Nanobody substitutions against a RelE/ParE family toxin

The target was a type II toxin-antitoxin system RelE/ParE family toxin from Hyphomicrobiales.

Target sequence: MTLKLKVRTSAQNDLLEIWRFVAVNDADAADRLLDRIDKVFAMLADHALAGRARPELGAGVRSFPTGSYIVFYRYDDGGTIDVVRVLSGFLDFGDDDFL

Starting nanobody, numbered sequentially along the chain: EVQLLESGGGLVQAGDSLRLSCAASGRTFIIRSMGWFRQAPGKEREFVAAITMSGGDTYYADSVKGRFTISRDNAKNTVYLQMNSLKPEDTAIYYCAASLVRLSPRYDFDTLDWYWGQGTQVTVSS

Here is the predicted structure of the unmutated complex.
């Protein structure tokens, strides 16, 4: 079963900030990191329940770690993987990050 | 901020060819995919073609396969759409689009959030 991917503007802005942070020292490493994150998105489209359920962060929210980052997404009955945020695993996550 | 500038539109006769260009500027180092959409009067904007900037994977709407070819020039941060065997139903405003994600068949290209150009008119008379 092939699910649709949607990557929200909020998540694309997160990817930009990740790229900028890494690219200060190594633009090739920044590109490879974004490639790895893209592969995680594709994997989540195949395995929508792979992420850990995070009901404390919002209805339907799940998280999947990749390296130093965590992909936050929603899976709904419409067959869409909705990538909401990509955040550093070292950050303190609060309700504001998902409201 | 990414800025996209389309060129190459115009009025042509059925059977003719046109080549559209889209030059990307601004934060172009992070653009992972570029493409073309079109919108005919009274219709929704629809996907035409896309290409990944790294690896050069291409994707086409069924309505243009075999007639249109997308290509890229990474040194110029530019993508091209070669449109051959044009038909009156190809008449539309053609929009350049860019994305920070690397496209794959997993995406619904119509619902992905894109950065959009201003559009260029293509008119094909019979």
């Amino acid at each position: 079963m092939t699910l649709k991917l949607k990557v929200r503007t909020s998540a694309q802005n997160d990817l930009l900030e990740i790229w900028r942070f890494v690219a200060v020292n190594d633009a090739d490493a920044a590109d490879r990191l974004l490639d790895r994150i893209d592969k995680v998105f594709a994997m989540l489209a195949d395995h929508a329940l792979a992420g850990r359920a995070r009901p404390e962060l919002g209805a339907g929210v799940r998280s999947f770690p990749t390296g130093s980052y965590i992909v936050f997404y929603r899976y709904d009955d419409g067959g869409t993987i909705d990538v909401v945020r990509v955040l550093s695993g070292f950050l303190d996550f609060g309700d504001d990050d998902f409201l | 901020e990414v800025q996209l500038l389309e060129s190459g539109g115009g009025l042509v006769q059925a059977g003719d060819s046109l080549r559209l260009s889209c030059a990307a500027s601004g934060r172009t180092f992070i653009i992972r995919s570029m493409g073309w959409f079109r919108q005919a009067p009274g219709k929704e904007r629809e996907f035409v073609a896309a290409i990944t900037m790294s690896g050069g994977d291409t994707y086409y709407a069924d309505s243009v396969k075999g007639r249109f070819t997308i290509s890229r020039d990474n040194a110029k941060n530019t993508v091209y759409l070669q449109m051959n065997s044009l038909k009156p139903e190809d008449t539309a405003i053609y929009y350049c689009a860019a994305s920070l994600v690397r496209l794959s068949p997993r995406y619904d290209f119509d619902t992905l959030d894109w950065y959009w150009g201003q559009g260029t008119q293509v008119t094909v008379s019979s």

Every structure and binding outcome here came from computation, and nothing was measured.

The first mutant changed the nanobody's Leu100 to His and Tyr107 to Gly, both in CDR3, and ranked far lower than the starting design, the initial reference. Leu100 had lain against target Gln12 and Leu16, and Tyr107 against target Leu5 and Val7. The mutant could not be placed reliably, perhaps because both hydrophobic patches lost nonpolar cover.

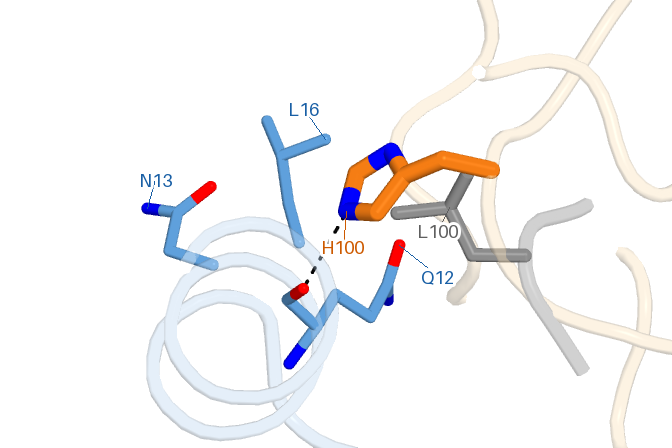
Leu100 to His near target Gln12, Asn13 and Leu16, with the old side chain gray, the new one orange and target residues blue. These views use one predicted model apiece and draw its polar contacts as dashes; some don't hold up in repeat predictions, and the text doesn't count them.

Ile30 to Lys in CDR1, with Arg102 to Asn, Tyr107 to Val and Asp108 to Trp in CDR3, was predicted to bind much more weakly. No dependable pose emerged. Ile30 had rested on target Leu16 and Trp19, an unwelcoming surface for a charge, but the smaller residue at 107 was another possible cause.

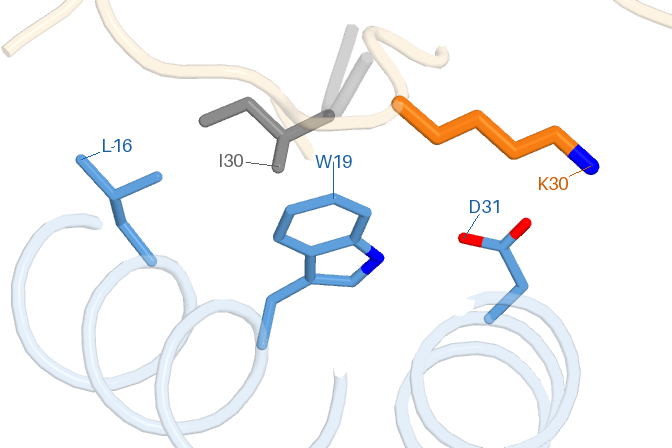
Ile30 to Lys beside target Leu16, Trp19 and Asp31.

Phe29 to His in CDR1, combined with Tyr107 to His and Asp108 to Phe, also ranked far lower. Phe29 had leaned on target Trp19, while Asp108 only grazed target Lys4 and Leu5. Two hydrophobic contacts were handed to smaller, more polar rings, which may explain the uncertain placement.

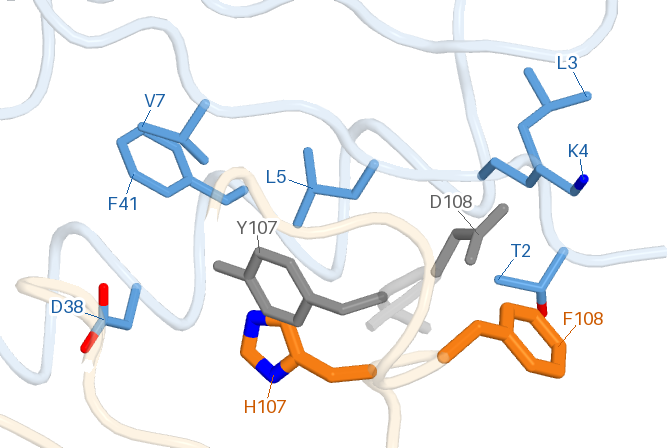
Tyr107 to His and Asp108 to Phe among target Lys4, Leu5, Val7 and Phe41.

With Arg102 to Gln and Tyr107 to Pro, predicted binding was much weaker and the pose unresolved. Arg102 had hydrogen-bonded to target Asp38 through its backbone, which glutamine could also do. Proline was the likelier problem, since it removed the ring covering target Leu5 and Val7 and constrained the loop.

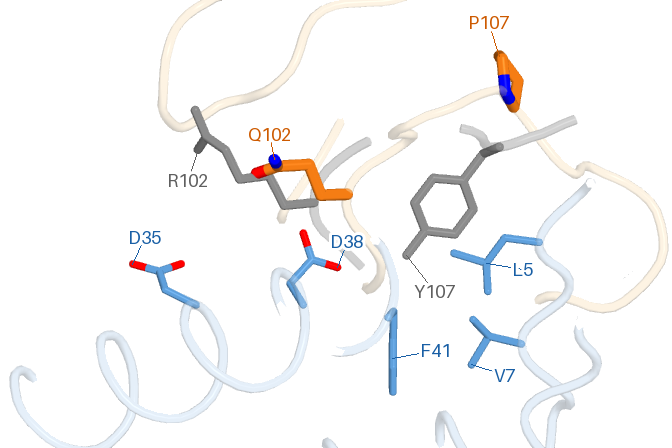
Tyr107 to Pro and Arg102 to Gln near target Leu5, Val7 and Asp38.

Four CDR3 substitutions, Arg102 to Glu, Arg106 to Ser, Asp110 to Glu and Leu112 to Gly, left the ranking about level, and the reference stayed. Ser106 gave up arginine's salt bridge to target Asp46 and its packing on Leu5 and Ala42, but kept the main-chain hydrogen bond with Leu5. Glu102 brought a like charge near target Asp38, and positions 110 and 112 made little contact. Possibly in compensation, binder Asp108 gained a main-chain bond with target Leu5, and binder Val101 and Tyr115 reached target Gln12.

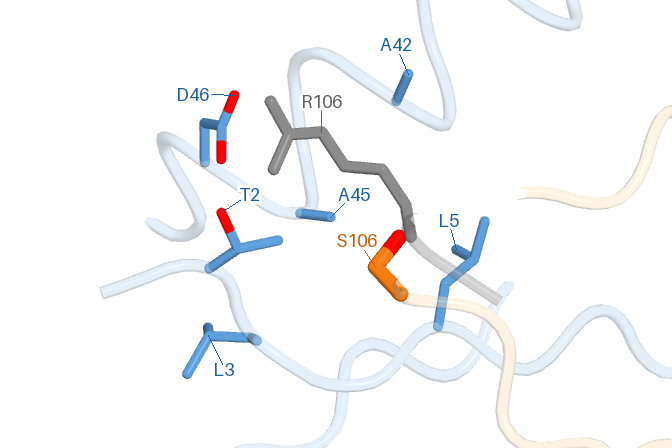
Arg106 to Ser near target Leu5, Ala42 and Asp46.

Phe29 to Gln together with Leu100 to Tyr ranked higher and became the reference. Gln29 still lay on target Trp19. Tyr100 kept leucine's contacts with target Gln12 and Leu16 and added a hydrogen bond from its backbone to Gln12. Binder Ile30 also reached target Leu34, and binder Tyr115 settled against target Thr9 and Gln12. The larger ring may have seated the loop better on this helix, though neither substitution was tested alone.

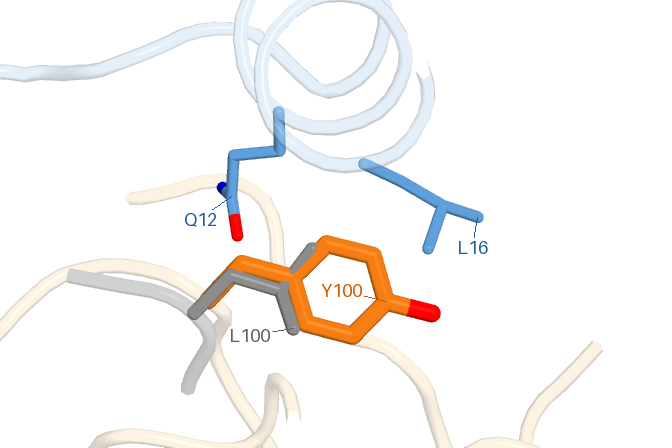
Leu100 to Tyr against target Gln12 and Leu16.

A mutant with Ile30 to Phe, Arg32 to Gly, Tyr100 to Ile and Tyr107 to Phe was predicted to bind far more weakly. It yielded no trustworthy complex. Glycine removed the CDR1 side chain that had lain on target Leu34, while three other packing residues changed shape or polarity, so the cause could not be isolated.

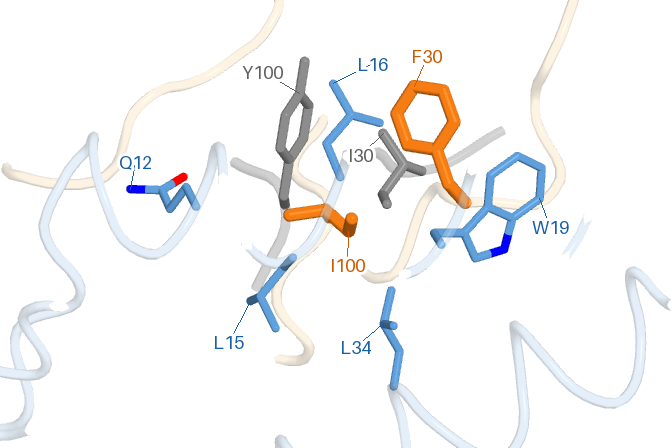
Tyr100 to Ile and Ile30 to Phe near target Gln12, Leu16, Trp19 and Leu34.

Tyr107 to Met with Asp113 to Trp fell far lower in the ranking, again without a reliable pose. Asp113, in CDR3, had hydrogen-bonded to both the side chain and backbone of target Thr9, and through its own backbone to Gln12. Aspartate suits the exposed backbone NH groups at the start of a helix, and tryptophan could not accept such bonds.

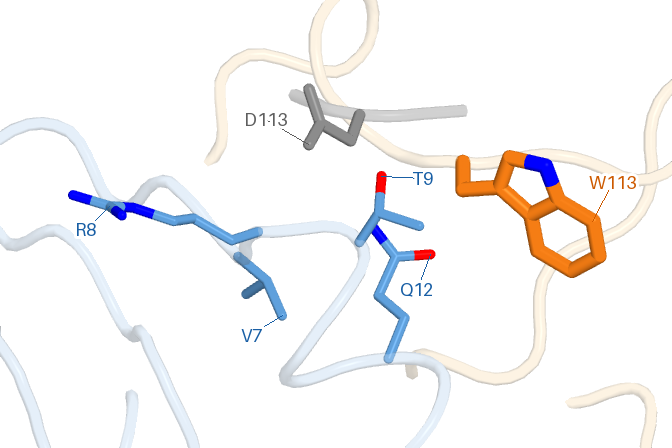
Asp113 to Trp beside target Arg8, Thr9 and Gln12.

Changing Arg32 to Leu, Tyr100 to Phe and Asp113 to Asn gave much weaker predicted binding. The mutant's position was uncertain. Although asparagine preserved the size of 113, it lost the charge and probably accepted hydrogen bonds from target Thr9 less well. Losing the charge at 32 or the hydroxyl at 100 could also have mattered.

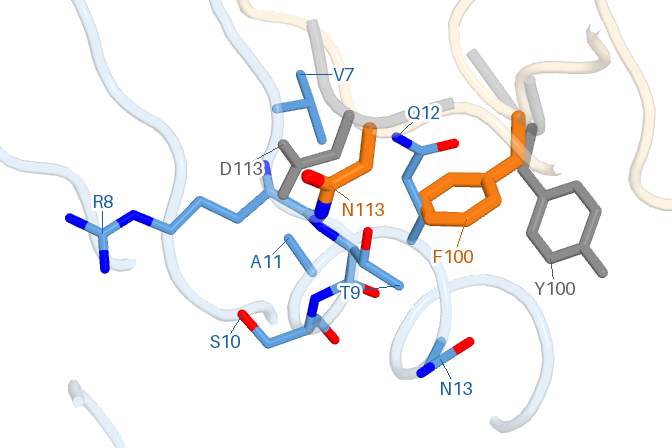
Asp113 to Asn and Tyr100 to Phe, laid onto the reference pose near target Arg8, Thr9 and Gln12.

Ile30 to Leu with Tyr100 to Met ranked far lower. Leu30 held target Leu16 and Trp19 but lost Leu34, and Met100 lay against target Leu15 and Leu16, giving up Gln12. Binder Ser99 lost its hydrogen bond to Gln12 too, and binder Leu112 and Asp113 lost packing on target Val7 and Arg8. Hydrophobic character alone apparently did not keep CDR3 seated.

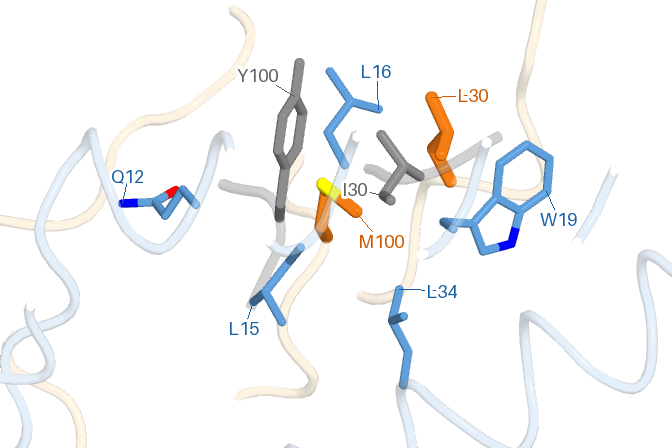
Tyr100 to Met and Ile30 to Leu among target Gln12, Leu15, Leu16, Trp19 and Leu34.

The pairing of Arg106 to Tyr and Tyr115 to Met was predicted to bind more weakly. Tyr106 kept the main-chain bond with target Leu5 and traded the Asp46 salt bridge for packing on Thr2, Ala42 and Ala45. Met115 made no lasting contact, whereas tyrosine had covered target Thr9 and Gln12 and hydrogen-bonded to Asn13. Binder Ser99 and Tyr100 also lost their bonds to Gln12. As the salt bridge had been given up earlier without a net cost, these losses along the helix were the likelier explanation.

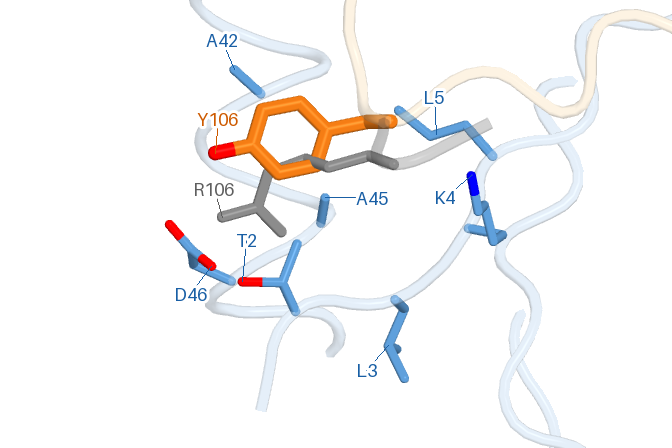
Arg106 to Tyr near target Thr2, Leu5, Ala42, Ala45 and Asp46.

Ser99 to Leu, Arg102 to Ala and Arg106 to Ser, all in CDR3, were together predicted to bind more tightly and were carried forward. Leu99 gave up a hydrogen bond to target Gln12, and Ser106 retained only the main-chain bond with target Leu5. Ala102 sat against target Asp38 and hydrogen-bonded to it through the backbone, where arginine had only brushed it in the reference. Binder Val101 gained target Phe41, and binder Arg32 gained target Asp35, although binder Ile30 and Pro105 each lost a contact. Trimming two long side chains may have let the loop sit closer.

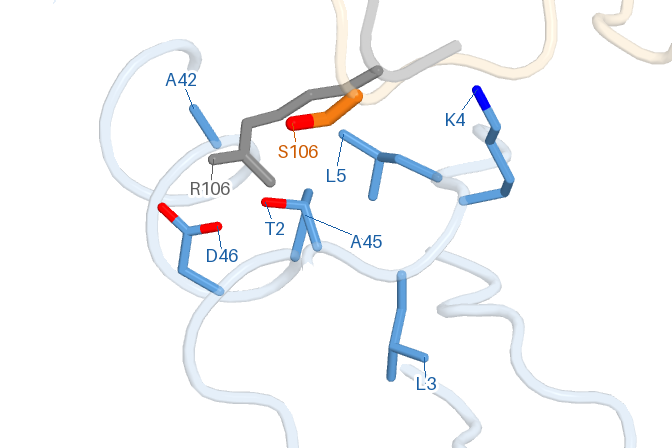
Arg106 to Ser beside target Leu5, Ala42 and Asp46.

Ile30 to Met, Val101 to Arg and Ser106 to Glu ranked far lower than this new reference. No convincing pose was found. Val101 had fitted against target Val7 and Phe41, a nonpolar spot ill suited to a long, charged side chain. Glu106 may also have been repelled by target Asp46.

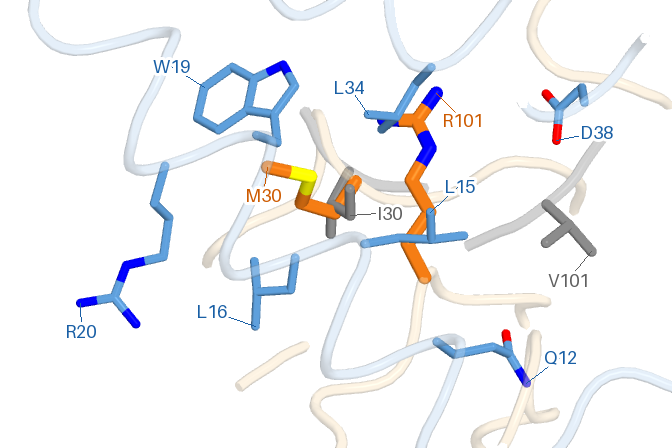
Val101 to Arg and Ile30 to Met, laid onto the reference pose near target Leu15, Leu16, Trp19 and Asp38.

For Val101 to Leu, Asp108 to Glu and Thr111 to Asn, predicted binding was much weaker. These mild CDR3 substitutions left no reliable pose to explain the drop. Leucine may have been too large for the space beside target Val7 and Phe41, or glutamate may have disturbed the main-chain pairing of 108 with target Leu5.

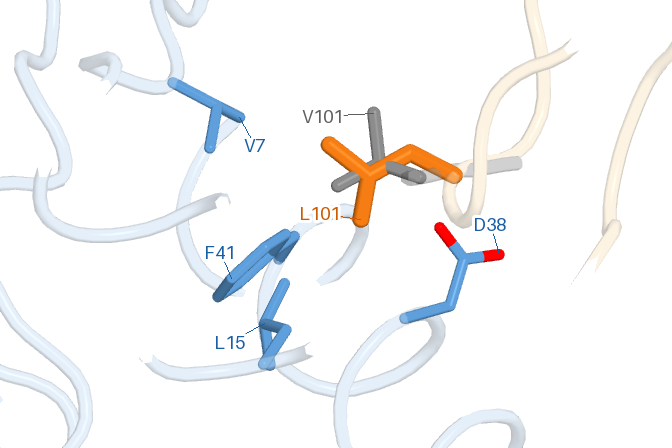
Val101 to Leu among target Val7, Leu15, Asp38 and Phe41.

Gln29 to Phe, Thr52 to Ile in CDR2, and Leu103 to Val and Leu112 to Gly in CDR3 ranked higher, giving a new reference. The restored Phe29 covered target Leu16 as well as Trp19, a plausible source of the gain on this hydrophobic patch. Positions 52 and 103 had no lasting contact before or after. Gly112 largely withdrew from target Lys6, which binder Tyr107 now touched, and binder Arg32 lost its packing on target Asp35.

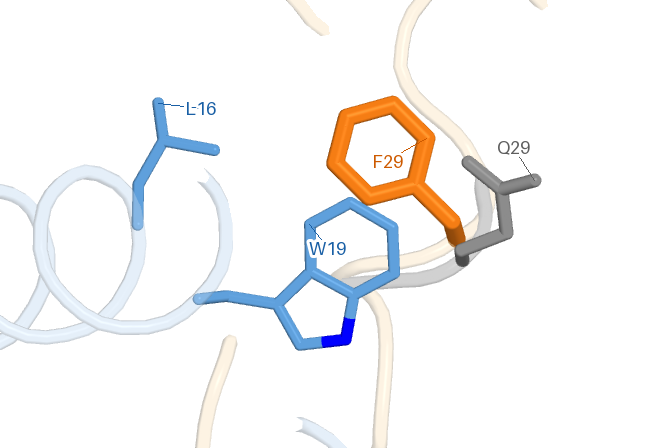
Gln29 to Phe against target Leu16 and Trp19.

The combination of Ala102 to Asp, Pro105 to Val and Asp113 to Thr was predicted to bind far more weakly. It could not be placed with confidence. Threonine removed the carboxylate at target Thr9, Asp102 risked repulsion from target Asp38, and valine may have loosened the turn whose backbone had bonded to target Lys4. Glutamate had been tolerated at 102, so charge there was a doubtful sole cause.

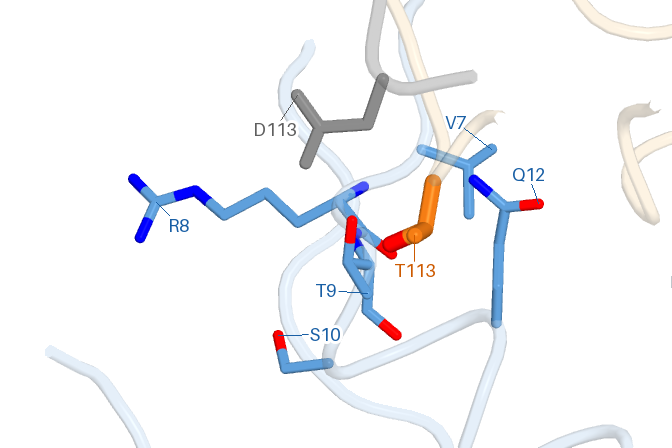
Asp113 to Thr, laid onto the reference pose near target Arg8, Thr9 and Gln12.

Phe29 to Tyr with Arg32 to Leu ranked far lower and had no dependable pose. Arg32 had lain along target Leu34 while forming salt bridges with Asp35 and Asp38, and leucine could offer only the packing. That seemed the greater loss, though the hydroxyl added near target Leu16 and Trp19 may have contributed.

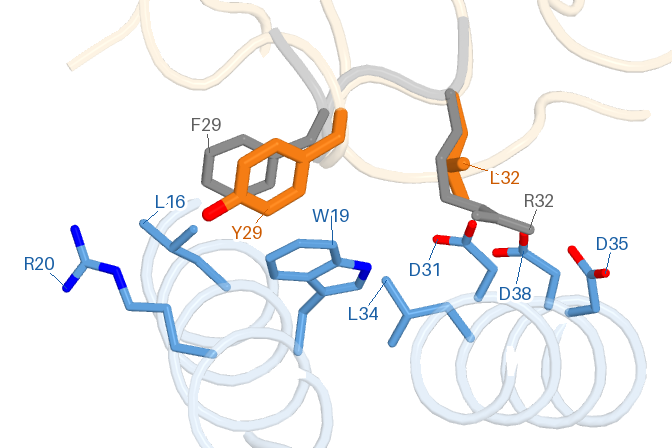
Phe29 to Tyr and Arg32 to Leu, laid onto the reference pose near target Trp19, Leu34, Asp35 and Asp38.

The best design was therefore the reference with Phe29 restored. It carried Ile52, Leu99, Tyr100, Ala102, Val103, Ser106 and Gly112 and ranked far higher than the start, with a moderately confident predicted interface.

Final sequence: EVQLLESGGGLVQAGDSLRLSCAASGRTFIIRSMGWFRQAPGKEREFVAAIIMSGGDTYYADSVKGRFTISRDNAKNTVYLQMNSLKPEDTAIYYCAALYVAVSPSYDFDTGDWYWGQGTQVTVSS

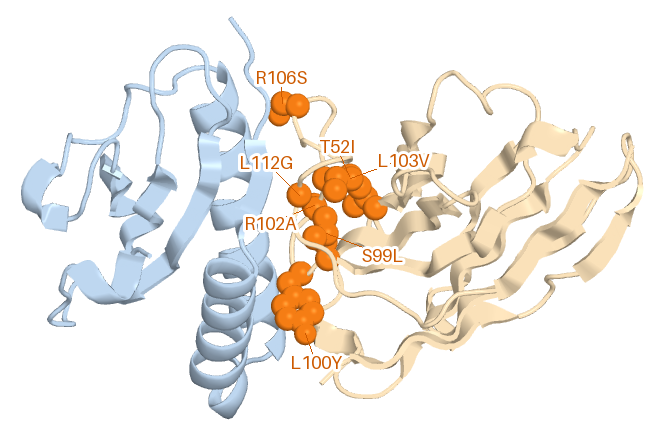
The final complex, with the target pale blue, the binder pale orange and side chains that differ from the start as orange spheres.

The predictions favored hydrophobic cover on target Leu16 and Trp19 from binder Phe29 and Ile30, with Tyr100 spanning target Leu16 and Gln12. They favored compact Val101 against target Val7 and Phe41, and Tyr107 along the target strand from Leu5 to Val7. The preferred polar anchors were binder Arg32 at target Asp35 and Asp38, binder Asp113 at target Thr9, and binder Tyr115 at target Gln12 and Asn13. Small side chains sufficed at binder 102 and 106, whose backbones bonded to target Asp38 and Leu5, and the salt bridge to target Asp46 appeared dispensable.

The predictions argued against burying charge on the hydrophobic patches, enlarging Val101, or replacing Ile30, Arg32, Tyr107 or Asp113. Every mutant that changed one of these ranked far lower, although each also carried other substitutions, so their individual importance remained an inference.